Interviewer: The target is the chaperone NapD from Pseudomonadota: MRIASLVVRAKPEHFAELNETLGEIPGVEVHGASAENGRMVLCIEDGEGYSITDSILAVSLAEHVLGATLAYEYTDEGLELLEA

The starting binder is a nanobody: DVQLVESGGGLVQPGGSLRLSCAASGFTFSDYFMGWFRQAPGKEREFIGAIGRGGGVPYYAISERGRFTISRDNSKNTLYLQMNSLRPEDTAVYYCAAISLRMSGGQLRPEVDYWGQGTLVTVSS

Co-folded model of the target and the binder:
Amino acid sequence: MRIASLVVRAKPEHFAELNETLGEIPGVEVHGASAENGRMVLCIEDGEGYSITDSILAVSLAEHVLGATLAYEYTDEGLELLEA
Amino acid sequence: DVQLVESGGGLVQPGGSLRLSCAASGFTFSDYFMGWFRQAPGKEREFIGAIGRGGGVPYYAISERGRFTISRDNSKNTLYLQMNSLRPEDTAVYYCAAISLRMSGGQLRPEVDYWGQGTLVTVSS
């Protein structure tokens, strides 16, 4: 399972709309927002029927998104490979 | 040799419909996000929408929701744009694009790796 954390920059006036439209992208959950800083924090998980990379790209193309930064990427495959 | 060749453009009356096609060759079509852009005379190129590598739900720019439908057929290496309820403001050259995701210093940047030559759509009485 892969997990990515993204920081999205946007104007606070668009946060309500973005919370809805970003949350409809497969695997994307909005975890927080700061109107003071103009940032939203997203978590994106791997899943069936979509690619996590496709969902990340859709977030970066979303209307009203001024930019997106990959803050963290985690995979639990390392736990299964610890005996290598 | 990478090629993206758009077709289906032409003259159409307001309220009409057109279906654009983009035939791809010279690269692995199923590995790319595919998107549509347009450029009206005197304006900057405008993003319309994109569709992920396996298909699924396309993403549309908010202004184009409801009138346009993007689809792809990976078995035919073809991207489609169905345009309905056309208006004179839709007059533009329409471009097919192959998009990749790049990262620099943690910043994510979608970039167009390949552009088509464009197909002209004219909406006029």

Where do they meet?

Designer: Mainly along the target's T53 to L61 helix and its A68 to L70 strand. Binder residues F33, F47, I99, L101 and P110 cover the helix, while G106 and L108 in CDR3 form backbone hydrogen bonds with the strand. Numbering is sequential along each chain, with no antibody scheme. Every structure and outcome here is computed rather than measured.

Interviewer: Take M103L/Q107F/P110S. M103 touches target L70, Q107 hydrogen bonds to target T69, and P110 rests on target L57, S60 and L61. Does the binder hold on any differently?

Designer: Yes, it is predicted to lose hold. No reliable pose emerges, so the cause is unclear, and the start remains the parent sequence, the one we build on.

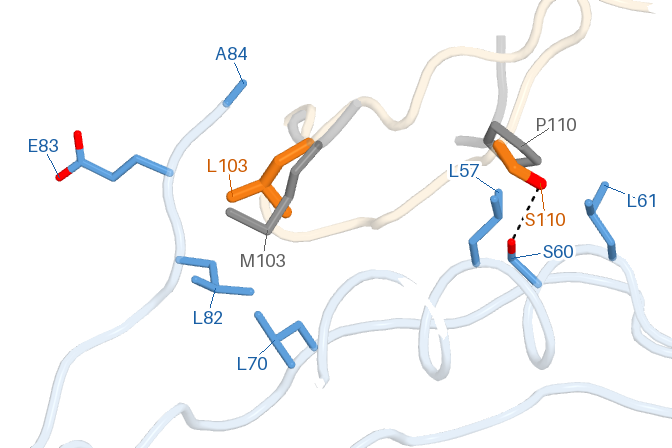
M103L and P110S near target L57, S60, L61 and L70, with old side chains gray, new ones orange and target residues blue. Only one of the repeated predictions is pictured each time, with dashes for its possible hydrogen bonds; the description keeps to bonds found in a majority of the models.

Interviewer: Suppose we swap in R53K/G106N, where the binder's backbone bonds to target D54 and L70, respectively. Is that an upgrade?

Designer: Yes, a predicted upgrade, and both mutations enter the parent sequence. The backbone bonds persist, K53 adds a salt bridge to target D54, and F33 gains target A58. The charge pairing may help, though this step doesn't separate the mutations.

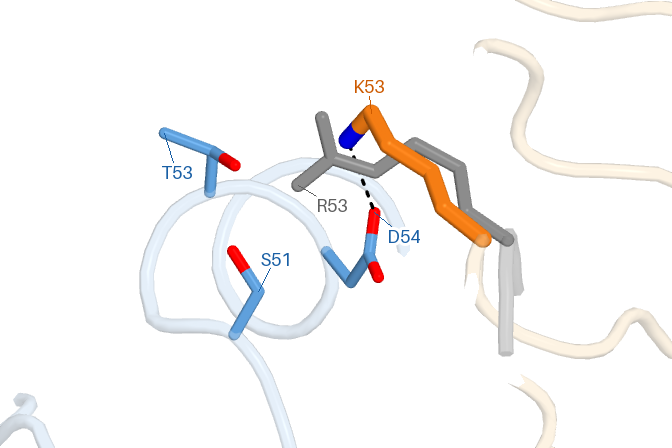
R53K beside target S51, T53 and D54.

Interviewer: L101 lies against target I56 and L57, and N106 bonds to target L70. How would L101I/N106T change the interaction?

Designer: It would greatly weaken it, by prediction, leaving no dependable pose. Both new side chains branch next to the backbone, which might strain CDR3.

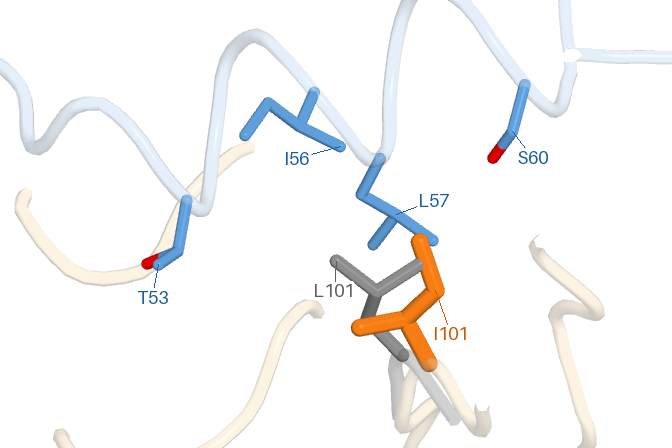
L101I beside target I56 and L57.

Interviewer: F33, in CDR1, covers target D54, L57, A58 and L61. Does F33W improve on the parent sequence?

Designer: No, predicted binding declines. The placement is uncertain, but tryptophan may be too large for this patch of helix.

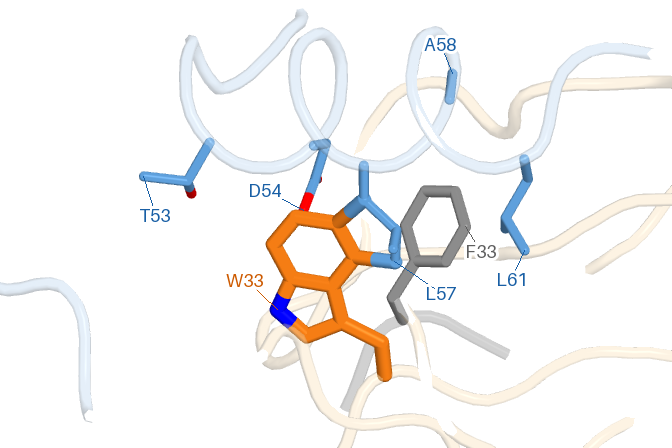
F33W facing target D54, L57, A58 and L61.

Interviewer: I99 and P110 both contact target L57 and L61. If we make I99Y/P110F, do we lose affinity?

Designer: Yes, computed affinity falls sharply, and the complex is poorly defined. Aromatic rings plausibly crowd leucines that smaller side chains already cover.

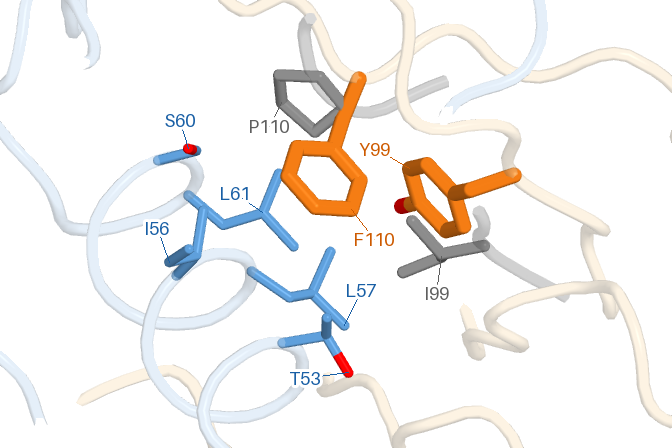
I99Y and P110F around target L57, S60 and L61.

Interviewer: Suppose N106G restores glycine opposite target L70. What happens to binding?

Designer: It is expected to weaken. The backbone bond survives, but K53 loses its salt bridge and F33 loses target A58. So asparagine itself contributes, perhaps because flexible glycine holds the binder in position less well.

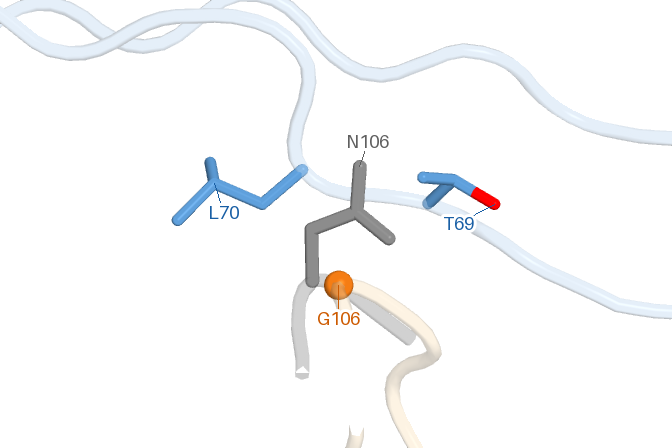
N106G beside target T69 and L70.

Interviewer: I99 touches target L57 and L61, S100 grazes target L57, and L101 meets target I56 and L57. Does I99L/S100G/L101Y change the hold?

Designer: Yes, the modelled hold is far weaker. Without a trustworthy pose, contacts can't explain which mutation matters.

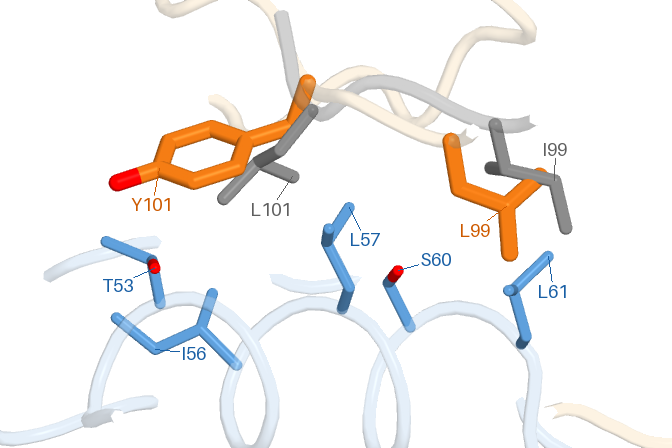
I99L and L101Y near target I56, L57 and L61.

Interviewer: Would P110F alone, over target L57, S60 and L61, be an upgrade?

Designer: No, a large predicted downgrade, with no settled pose. This mutation is damaging even without I99Y. Proline probably supplies both a compact surface and a fixed bend in the loop.

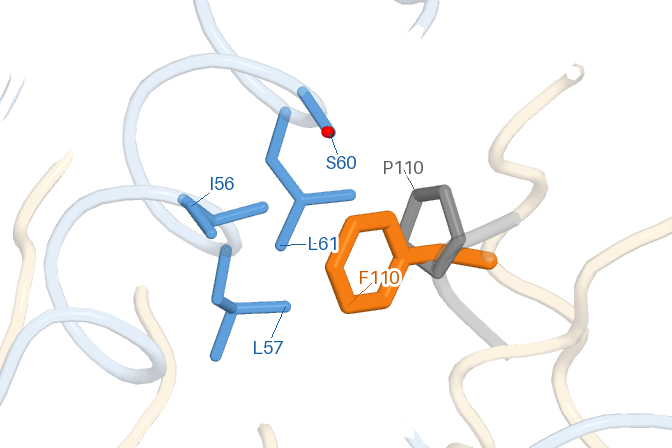
P110F against target L57, S60 and L61.

Interviewer: How would G56A/P110D change things? G56 skims target G49, and P110 has those same helix contacts.

Designer: Computed binding weakens, and the pose is uncertain. Burying aspartate against leucines could be costly, although G56A may contribute.

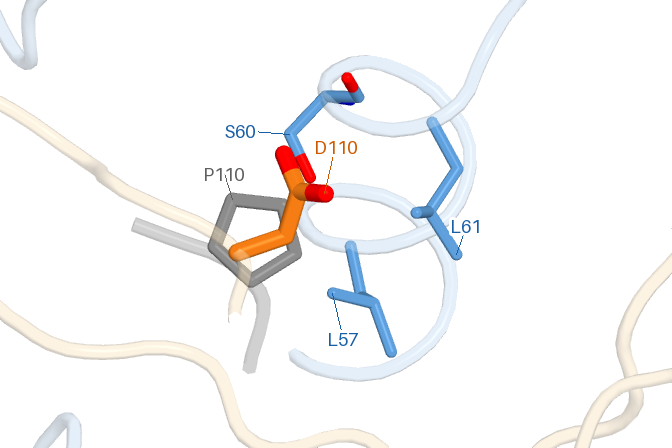
P110D near target L57, S60 and L61.

Interviewer: S100 hardly reaches target L57, while N106 pairs with target L70. Does S100G/N106F bind better than the parent sequence?

Designer: No, predicted binding is on a par, so neither is kept. I99 loses target L57 and L108 loses target I56, but F106 retains the backbone bond, which may explain why such a different side chain is tolerated.

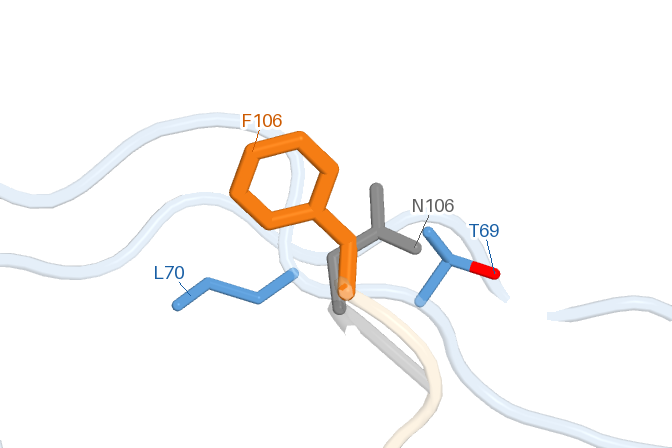
N106F beside target T69 and L70.

Interviewer: If F33R replaces the ring over target D54, L57, A58 and L61, do we lose affinity?

Designer: Yes, predicted affinity falls, and no clear pose remains. Arginine could in principle pair with the aspartate, but its charge probably suits the otherwise nonpolar patch poorly.

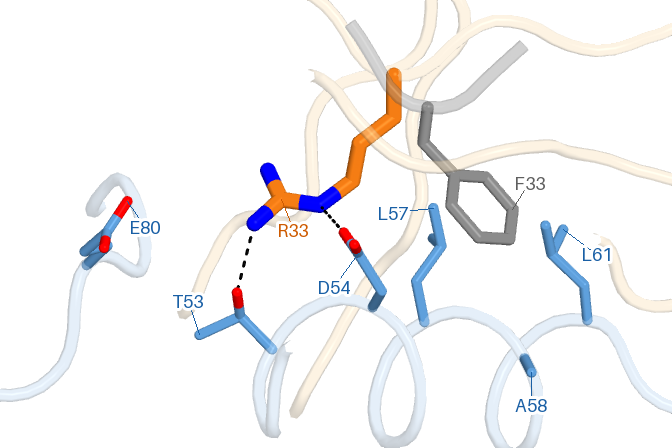
F33R near target D54, L57, A58 and L61.

Interviewer: P58, in CDR2, makes no consistent target contact. What happens with P58T?

Designer: Predicted binding improves greatly, and T58 joins the parent sequence. It makes no steady contact either, but V57 now meets target D54 and S55, and K53 settles against target D54, while Y59 loses target A58. Removing proline may let its neighbors sit closer to the helix.

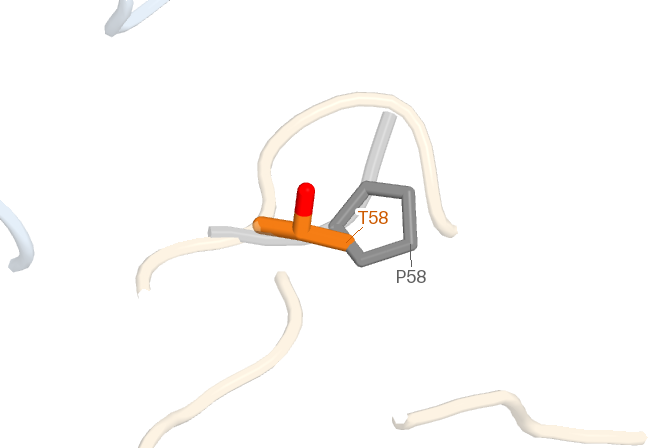
P58T, with no target residue close enough to draw.

Interviewer: G56 brushes target P26, G49 and Y50, L101 contacts target I56 and L57, and N106 meets target T69 and L70. Does G56Q/L101H/N106F hold differently?

Designer: Yes, it loses hold in the prediction. Q56 rests on target G49 and Y50, and H101 hydrogen bonds to target S60 and the L57 backbone. However, F47 leaves target L61, and K53 loses its packing and salt bridge with target D54. Those losses may outweigh the gains.

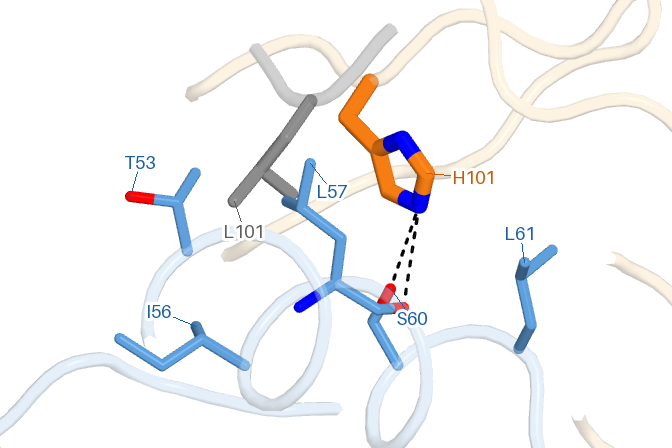
L101H among target I56, L57, S60 and L61.

Interviewer: V57 touches target P26, D54 and S55, while F33 and L101 share target L57. Is F33I/V57I/L101F an upgrade?

Designer: No, a steep computed downgrade, without a credible pose. All three stay hydrophobic, which suggests that shape matters too.

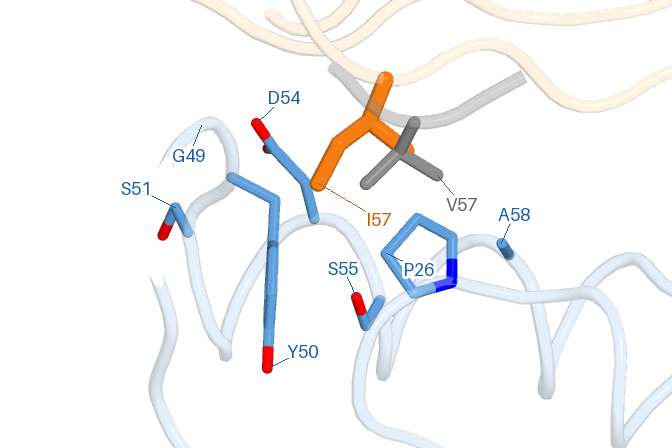
V57I near target P26, D54 and S55.

Interviewer: Y59 contacts target I25 and A62 and bonds to the target's E63 backbone. I99 spans target L57 and L61. How would Y59F/I99V change the interaction?

Designer: It is predicted to weaken it. Lacking the hydroxyl, F59 loses that bond and lies on target A58, L61 and A62, while the shorter V99 reaches only target L57. Either trimming could be responsible.

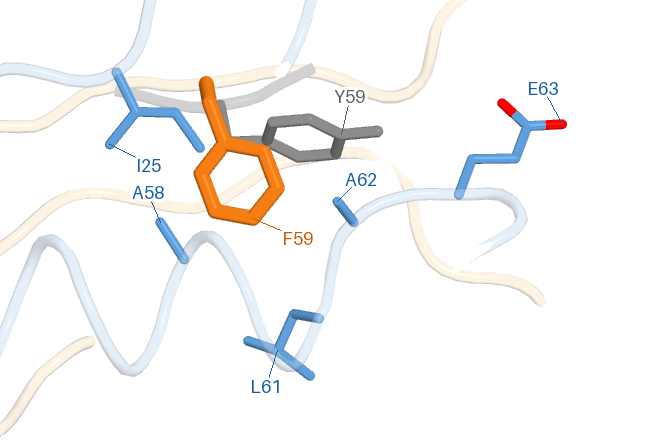
Y59F among target I25, A58, L61, A62 and E63.

Interviewer: K53 pairs with target D54, N106 meets target T69 and L70, and Q107 now only grazes target A68 and T69. Does K53R/N106G/Q107Y improve binding?

Designer: No, modelled binding declines. R53 keeps the salt bridge and adds a hydrogen bond to target S51, Y107 stays peripheral, and L101 loses target I56. G106 keeps its backbone bond but is a plausible cause, given its effect alone.

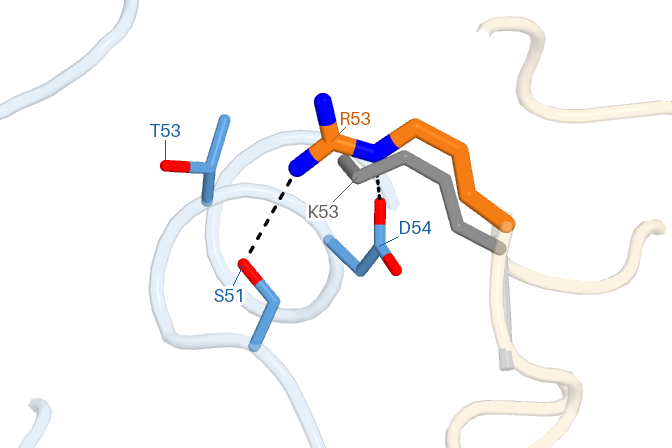
K53R beside target S51, T53 and D54.

Interviewer: If we make F33V, again over target D54, L57, A58 and L61, do we lose affinity?

Designer: Yes, predicted affinity drops a long way. Of those contacts, only target L57 remains. Valine seems too short to span the patch.

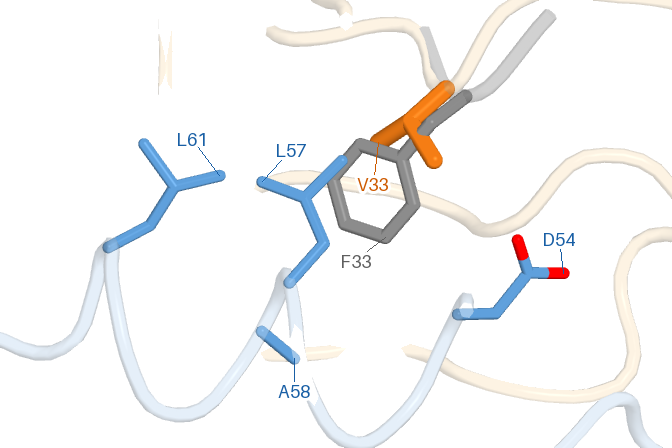
F33V facing target D54, L57, A58 and L61.

Interviewer: Suppose F33E goes onto that same patch. What happens?

Designer: Binding is expected to weaken severely. E33 touches target D54 and L57, putting two negative charges together, and K53 loses its salt bridge. Repulsion probably compounds the loss of the ring.

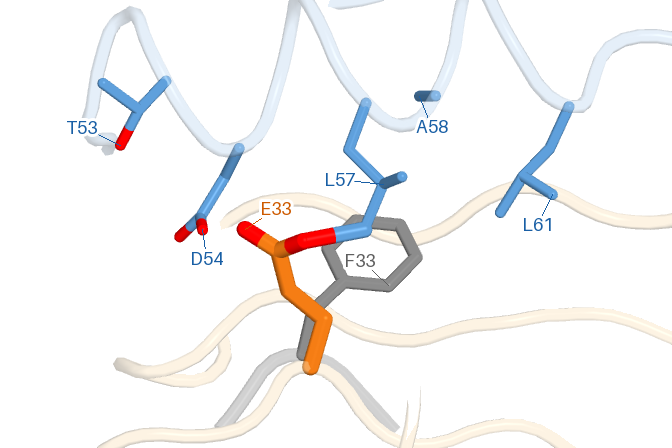
F33E near target D54, L57, A58 and L61.

Interviewer: G54 skims target D54, L101 sits on target I56 and L57, and Q107 brushes target A68 and T69. Does G54N/L101Q/Q107A change the hold?

Designer: Yes, it is predicted to hold better, and all three are kept. Q101 still touches target L57 and hydrogen bonds to target S60, while N54 and A107 make only glancing contact. K53 gains a hydrogen bond to target T53, L108 gains target S60, and P110 gains target L57. Glutamine may suit this partly polar spot, but no variant isolates it.

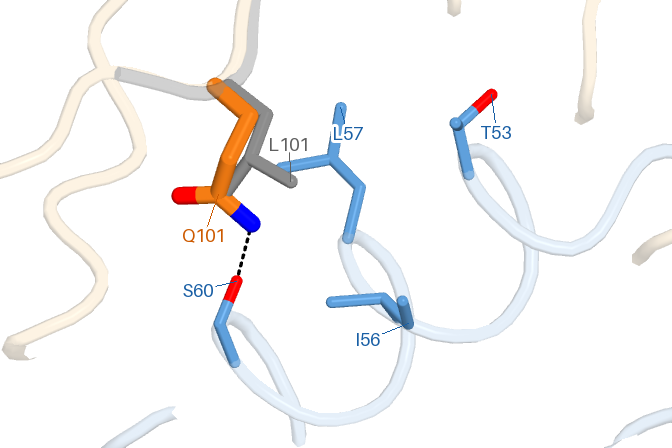
L101Q beside target I56, L57 and S60.

Interviewer: Which design ranks best overall?

Designer: The one carrying R53K/G54N/P58T/L101Q/G106N/Q107A: DVQLVESGGGLVQPGGSLRLSCAASGFTFSDYFMGWFRQAPGKEREFIGAIGKNGGVTYYAISERGRFTISRDNSKNTLYLQMNSLRPEDTAVYYCAAISQRMSGNALRPEVDYWGQGTLVTVSS

Its interface is confidently modelled, and its predicted binding is far better than the start's.

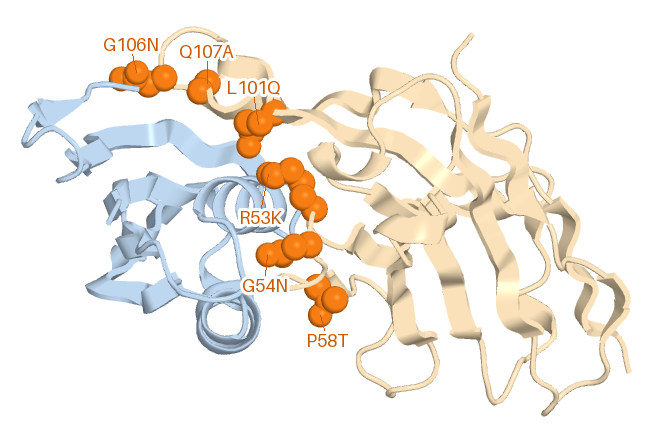
The final complex, with the target pale blue, the binder pale orange and side chains that differ from the start as orange spheres.

Interviewer: What does this target want from a binder?

Designer: The predictions favor closely fitted nonpolar cover for target L57 and L61, supplied by binder F33, F47, I99 and P110. Phenylalanine at 33 and proline at 110 have the clearest support, since single mutations at each lower predicted binding.

Around that core, they favor polar partners: a positive side chain at binder 53 for target D54 and, less certainly, tyrosine at 59 for the target's E63 backbone and glutamine at 101 for target S60. Along the strand, binder N106 and L108 bond to the backbone of target L70 and A68, with M103 and L108 adding hydrophobic contact. Loop shape seems to count too, with threonine preferred over proline at binder 58, apparently bringing V57 onto the target, and asparagine over glycine at 106.

They disfavor a larger, smaller or charged side chain at binder 33, bulk at 110, and combinations that add contacts while giving up the salt bridge to target D54.